The target was a bacterial DUF1707 domain-containing protein.

Target sequence: MSELSIDRERAIALLTRHFANDVLTEADFEARLEIAYSATSARELEAITADLPSQVPSGQITAFFSGQERKLVGAVPRDLTIRSRLGYVELDLTGATFKTGVTTIAASAFMGYVQIRLPSGVRVDSAGRALFGYFSLKGASADSGSVVRIVGRPIFGFVEAIIGEDSSDEA

Starting binder sequence: NDISLLAAIIKSIGPEEAYKRLEKIIEKFKEKRSGDEEFKKVLDAIIKAFKILFDYVIKKQEKENQ

Modelled complex:
């Protein structure tokens, strides 16, 4: 796999994220996207994203006509927004830490899904509501001062939260 | 809007790669259904709607290229 192919994929993902977050207009997105597919160097690919915020807001994960499979370690932001449209997001937080207090994960899906894997040892509260689809929580919530509140409204889709990897305390 | 964004992506990567990506996404949807009949019905509806939308965008782009 070439380095340029990887760089192109990253540029397209970044452009798509900033369009999905209303940073780019449709016309600007299309123009930059055309440059992305015709670029012959990593420098050209960097140039079309250089004036965008170098950080996607750390509390947002988006997928549009794509799949994102991400694993986060370290502290999870107090507010995390996950959006999937015409695609999917699979987010593995089993290696992440949640501070004491409430962390809110707003998850929505349209013609797609969001799956969130959570570590054991956190309390999980679910307040989501599906319009046409599912909002599902699997696994055992713990009694903890670290609370993960999952909200969202999948439309033509589903959101699934899975606590832990297995039920080792399933005596 | 989602139609314009999808059209831009398809124009960028080409129809052959776009179909390949569509098939990958649909396979992931099918992996999630895992034997739950109500879950399967929802996924089948999503897949059908997705294919209809995708075909609409492809046909629209072919007309504009003529």
């Amino acid at each position: 796999m070439s380095e340029l192919s990887i760089d192109r994929e990253r540029a397209i993902a970044l452009l798509t994220r900033h369009f999905a977050n209303d940073v780019l207009t449709e016309a600007d997105f299309e123009a930059r996207l055309e440059i992305a597919y015709s670029a012959t160097s990593a420098r050209e690919l960097e140039a079309i994203t250089a004036d965008l915020p170098s950080q996607v807001p750390s509390g947002q994960i988006t997928a549009f006509f794509s799949g994102q499979e991400r694993k986060l370690v370290g502290a999870v932001p107090r507010d995390l927004t996950i959006r999937s449209r015409l695609g999917y997001v699979e987010l593995d937080l089993t290696g992440a830490t949640f501070k004491t207090g409430v962390t809110t994960i707003a998850a929505s899906a349209f013609m797609g899904y969001v799956q969130i894997r959570l570590p054991s040892g956190v309390r999980v509260d679910s307040a989501g509501r599906a319009l046409f689809g599912y909002f599902s929580l699997k696994g055992a919530s713990a009694d903890s001062g670290s609370v993960v509140r999952i909200v969202g409204r999948p439309i033509f889709g589903f959101v699934e939260a899975i606590i832990g990897e297995d039920s080792s305390d399933e005596a | 809007n989602d139609i314009s964004l999808l059209a831009a992506i398809i124009k960028s990567i080409g129809p052959e790669e776009a179909y390949k990506r569509l098939e990958k996404i649909i396979e992931k949807f099918k992996e999630k259904r895992s034997g739950d009949e109500e879950f399967k019905k929802v996924l089948d509806a999503i897949i059908k709607a997705f294919k209809i939308l995708f075909d609409y965008v492809i046909k629209k782009q072919e007309k504009e290229n003529q």

Every structure and binding outcome described here was predicted by computation, not measured.

The first trial introduced R21K/F50V, and with these included the binder was predicted to track the starting design closely. In binder helix 2, K21 still lay against target F65 but lost arginine's hydrogen bond to its backbone. In helix 3, the smaller V50 traded target F65 and L86 for M111. The starting design remained the current lead.

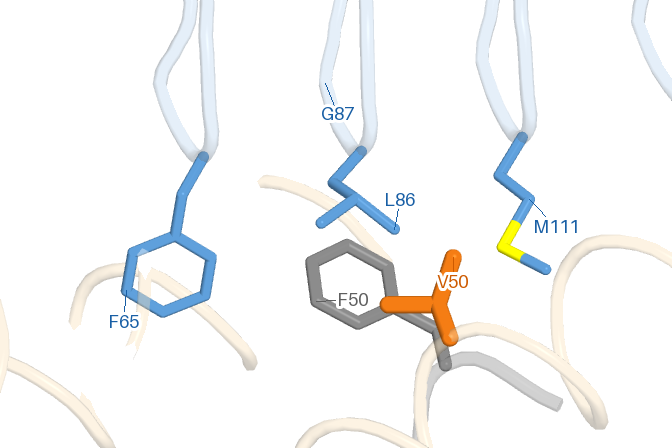
F50V near target F65, L86 and M111, with the old side chain gray, the new one orange and target residues blue. Each close-up shows one of several predicted models, with close polar atoms joined by dashes; a bond that most other predictions lack is treated as absent in the text.

When L5K/A8L was adopted in helix 1, the target was predicted to be held more tightly. Binder L5 had rested on target F19, F29 and F64. Lysine kept F19 and F64, while adding a salt bridge to target D22 and hydrogen bonds to the backbone of F19 and A20. Binder L8 extended alanine's contacts with target F29 and E30 to F19 and E26. Either change could have helped, and the pair became the current lead.

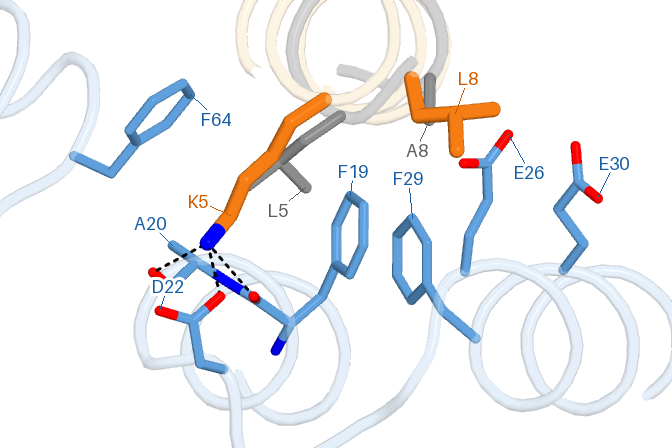
L5K/A8L among target F19, A20, D22, E26, F29, E30 and F64.

With V42A/F50L applied in helix 3, predicted binding was maintained. Binder V42 had only grazed target F132 and G133, and alanine settled against Y134. Binder L50 kept target L86 but released F65, suggesting again that the ring was dispensable. Neither mutation was retained.

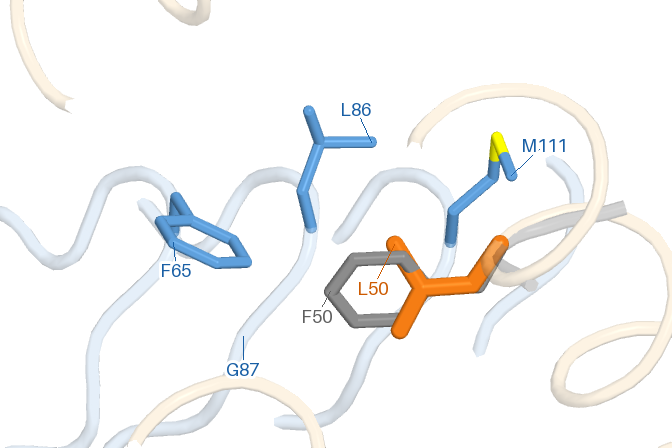
F50L beside target F65, L86, G87 and M111.

Once K5N/I25Q was introduced, the modelled interaction weakened sharply, and no reliable pose emerged. Asparagine removed the charge that binder K5 had offered target D22. Glutamine put a polar amide where binder I25 had met target F65, S66 and G87, plausibly a costly substitution. Both were discarded.

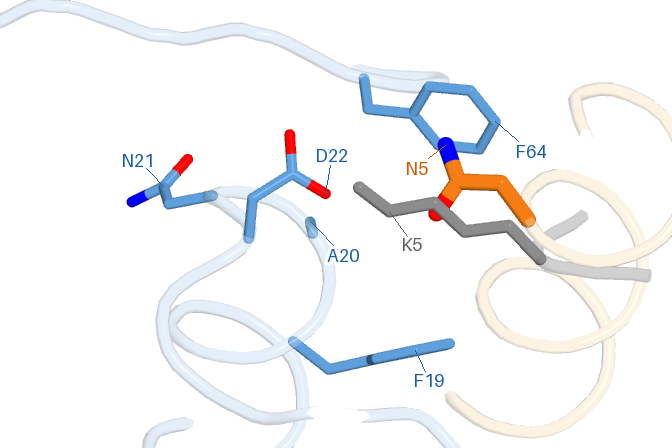
K5N near target F19, A20, D22 and F64, with the variant superposed on the earlier design's pose.

The binder was next modified through A18M/I25M/K32E/A45Y, and its predicted affinity fell steeply. Binder A18 and I25 had adjoined target F65, binder K32 had lain against target Y113 and F158, and binder A45 had lacked a steady partner. Added bulk or the reversed charge may have interfered, but without a dependable pose no cause could be assigned. The set was dropped.

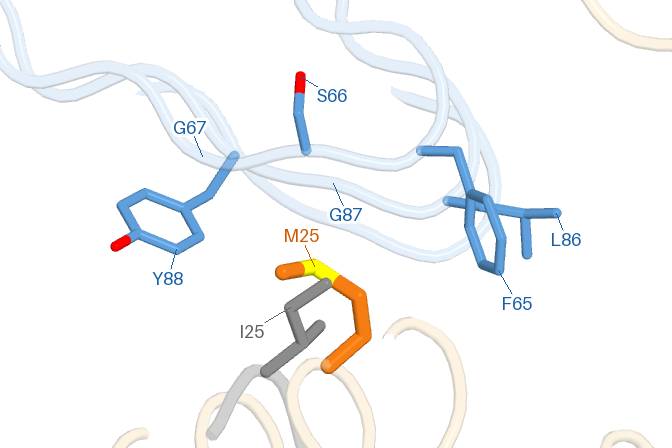
I25M near target F65, S66, G87 and Y88.

As long as I13A/F54Y was included, the binder was predicted to underperform the current lead. Binder position 13 was peripheral, brushing target F65 before and Y37 afterward. Binder F54 had rested on target F65, whereas tyrosine found no lasting contact, perhaps because its hydroxyl suited that nonpolar site poorly. Neither was kept.

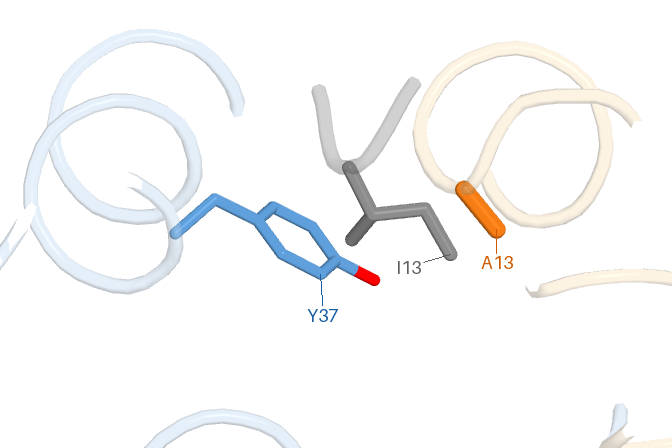
I13A near target Y37, with the old binder superposed on the new pose.

When K11Q/E38Q was adopted, the target was expected to be held more weakly. Binder K11 had only skimmed target Y37, and binder E38 and both glutamines lacked steady contacts. A hydrogen bond from binder S12 to target T16 disappeared, but the mutated residues' own contacts did not explain the decline. The current lead stood.

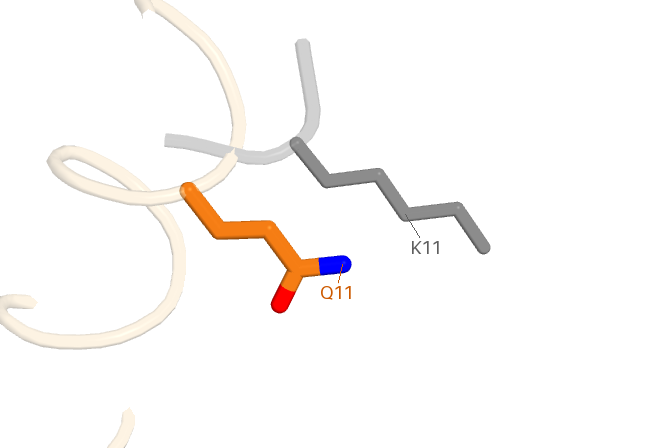
K11Q, with the old binder superposed on the new pose and no target residue close enough to draw.

With K5M/F39A applied, predicted binding was greatly reduced. Binder M5 touched target T16, A20 and F64 but could not reproduce lysine's salt bridge or hydrogen bonds. In helix 3, binder F39 had packed against target Y134 and F158, while alanine scarcely reached Y134. Losing this aromatic packing was a plausible cause, though it was not tested alone. The pair was rejected.

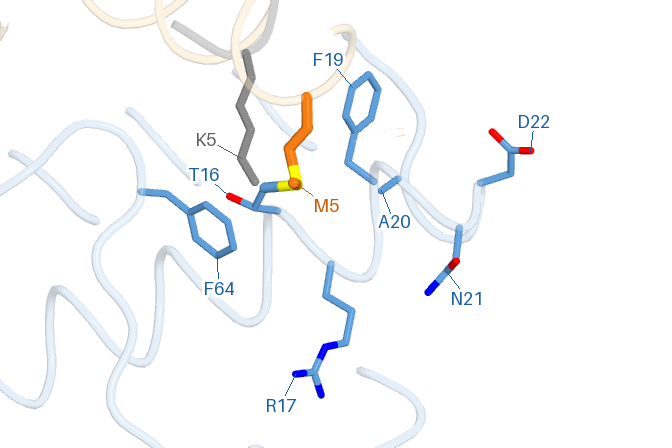
K5M among target T16, F19, A20, D22 and F64.

Once I9F/K32M/G35R/V42L was introduced, the modelled interaction strengthened. Binder F9 kept target T16, A20 and F64 and exchanged F19 for F65. Binder M32 preserved lysine's packing on target Y113 and F158 without its charge, and binder R35 grazed target E90 and Q115 where glycine had had no steady partner. The clearest expansion came at binder L42, which reached target G133, Y134, F156, G157 and F158, apparently filling an aromatic patch that valine had left open. Credit could not be divided, and all four entered the current lead.

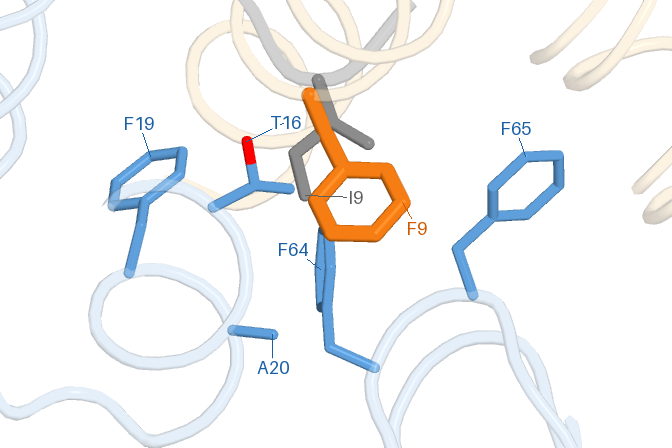
I9F among target T16, F19, A20, F64 and F65.

The binder was then altered through F9L/A18S, and its computed affinity held steady. Binder L9 retained target T16, F64 and F65, losing A20, while binder S18 sat more closely against target F65 than alanine had. Position 9 seemed to accept a large nonpolar side chain with or without a ring. The current lead was unchanged.

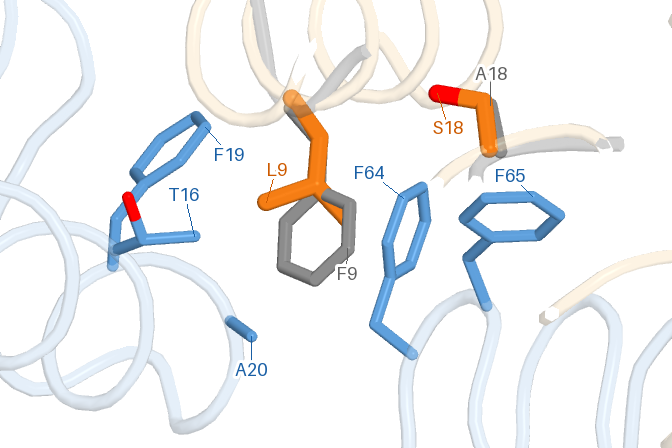
F9L/A18S beside target T16, F19, A20, F64 and F65.

As long as R21L/L22Y was present in helix 2, the binder was predicted to trail the current lead. Both positions still touched target F65, but binder L21 lost the hydrogen bond to its backbone, and binder F9 slipped off target F64. Because R21K had lost the same bond without an evident penalty, the missing charge or the bulkier tyrosine seemed likelier causes. Both mutations were set aside.

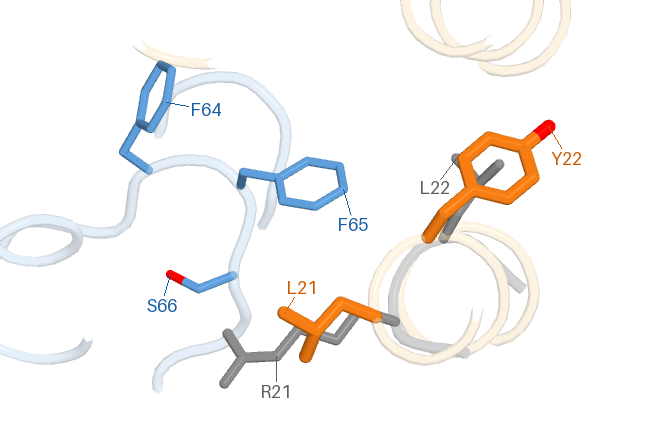
R21L/L22Y beside target F64, F65 and S66.

When D2R/K5Q was adopted, the target was predicted to be held about equally tightly. Binder R2 kept target F110 but gave up aspartate's salt bridge to R85. Binder Q5 kept target F19 and F64, losing the D22 salt bridge and the hydrogen bonds but also a possible repulsion from R85. Neither salt bridge therefore appeared essential. The pair was not carried forward.

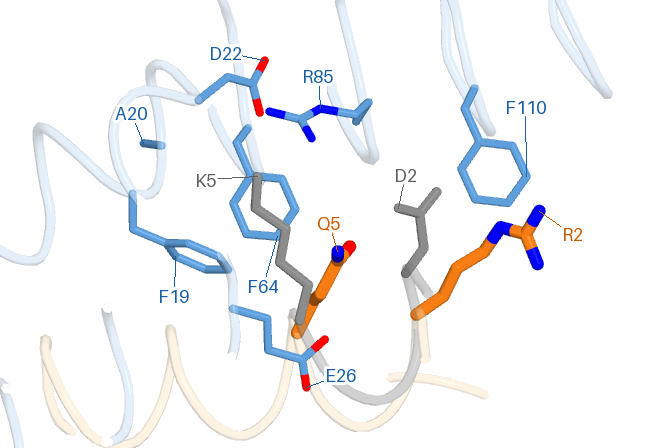
D2R/K5Q near target F19, D22, E26, F64, R85 and F110.

With K28F/L43I/F50Y/L53Q applied, predicted binding was severely reduced, leaving no trustworthy pose. Binder K28 had bridged target E69 and E90 while lying against Y88, and phenylalanine could not pair with those acids. Binder L43 had touched target F158, and binder F50 and L53 had covered target L86, where more polar replacements may have fitted badly. None was kept.

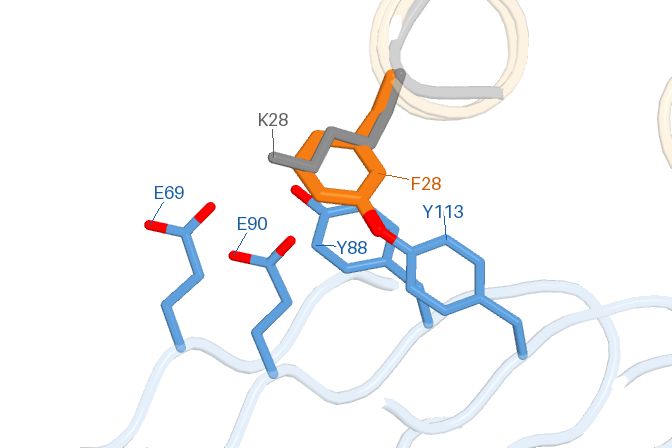
K28F near target E69, Y88, E90 and Y113.

Once D2N/F50L was introduced, the modelled interaction grew stronger. Binder N2 stayed on target F110 without the R85 salt bridge, and binder L50 stayed on target L86 without touching F65. No contact was gained, so the contacts did not explain the improvement, and F50L had earlier been neutral alongside V42A. This pair joined the current lead.

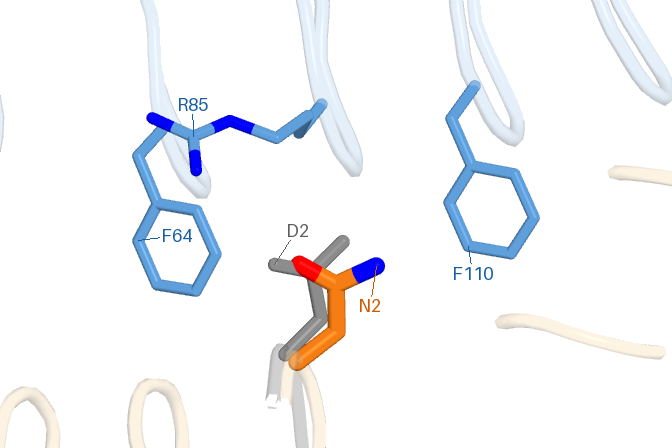
D2N beside target F64, R85 and F110.

The binder was next changed through I25L/K28H/I46V/A49V, and its predicted affinity fell. Binder L25 added target Y88, binder V46 kept target M111 and F156, and binder V49 added target M111. Binder H28 hydrogen-bonded to target E90 and Y113 but lost lysine's salt bridges to E69 and E90. The extra contacts may not have compensated for that lost charge pairing. The set was discarded.

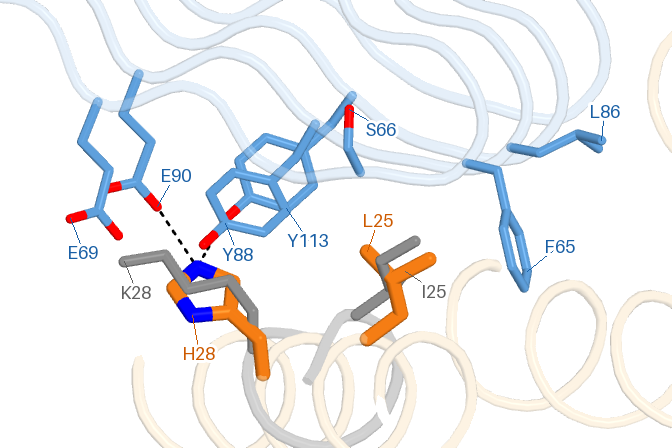
I25L/K28H among target F65, S66, E69, Y88, E90 and Y113.

As long as S4Y/R35D/E38F/I46L was included, the binder was expected to fall short of the current lead. Binder Y4 moved serine's hydrogen bond from target E26 to E30. Binder D35 removed a like-charge approach to target R117, but binder E38 and D36 both lost their salt bridges to target K138, a possible source of the decline. Binder F38 still packed on target Y134, and binder L46 exchanged target F156 for G112. None was retained.

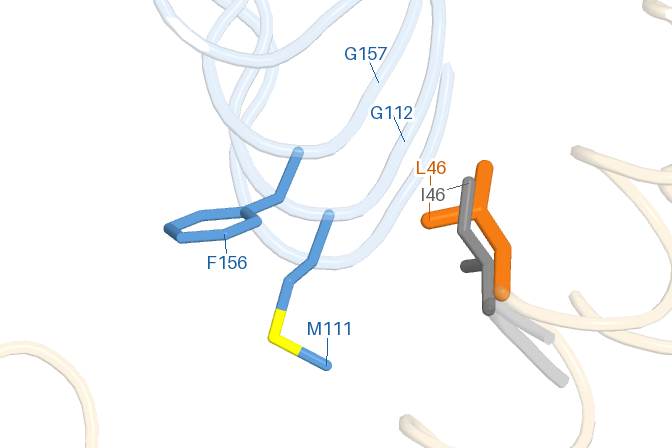
I46L among target M111, G112, F156 and G157.

When L8Y/A18E/E38P/I46L was adopted, the target was predicted to be held far more weakly. Binder Y8 lost leucine's contact with target F29, binder E18 brought a charge against target F65, and binder L46 kept target M111 and F156. Binder P38 lost glutamate's interactions with target Y134 and K138, and may also have distorted helix 3. The set was rejected.

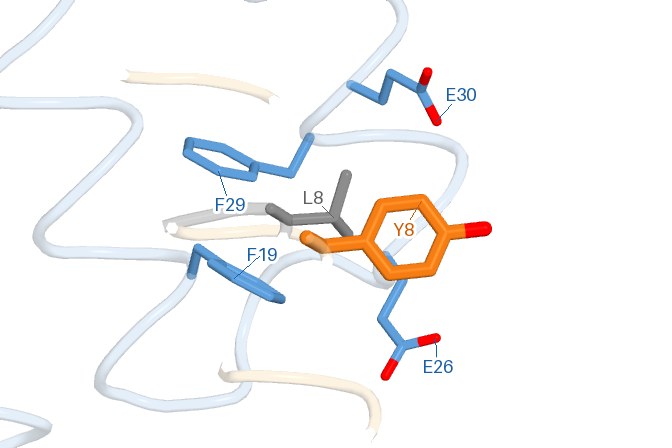
L8Y among target F19, E26, F29 and E30.

The best design overall carried D2N/L5K/A8L/I9F/K32M/G35R/V42L/F50L. Its interface was modelled with confidence, and it was predicted to bind far better than the starting design.

Final binder sequence: NNISKLALFIKSIGPEEAYKRLEKIIEKFKEMRSRDEEFKKLLDAIIKALKILFDYVIKKQEKENQ

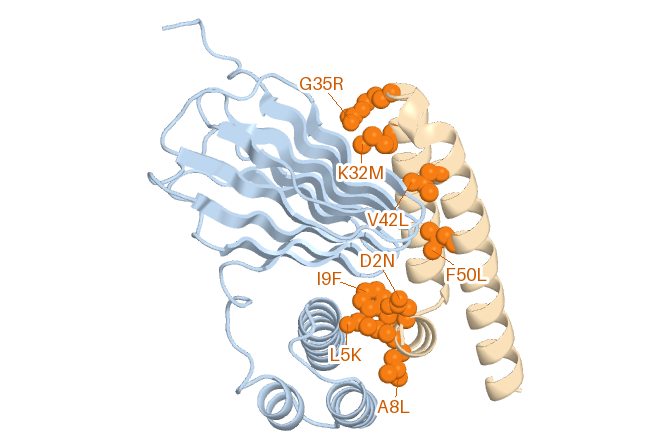
The final complex, with the target pale blue, the binder pale orange and side chains that differ from the start as orange spheres.

The predictions favored broad nonpolar coverage of this target's aromatic surface, although paired and grouped mutations left individual contributions uncertain. In binder helix 1, that meant leucine at 8 against target F19 and F29, and phenylalanine or leucine at 9 against target F64 and F65. Binder L22, I25 and F54 also covered target F65, while binder F29 and M32 met target Y113. In helix 3, binder F39, L42 and I46 spanned target Y134, F158, F156 and M111, and leucines at 50 and 53 covered target L86.

Among polar contacts, the predictions favored binder K28 between target E69 and E90, and binder E38 near target Y134 and K138. Lysine suited binder position 5, with glutamine apparently tolerated, and position 2 needed no acid. The changes to avoid, each seen only alongside others, were replacing binder I25, K28 or E38, truncating binder F39, and placing tyrosine at binder position 8, 22, 50 or 54.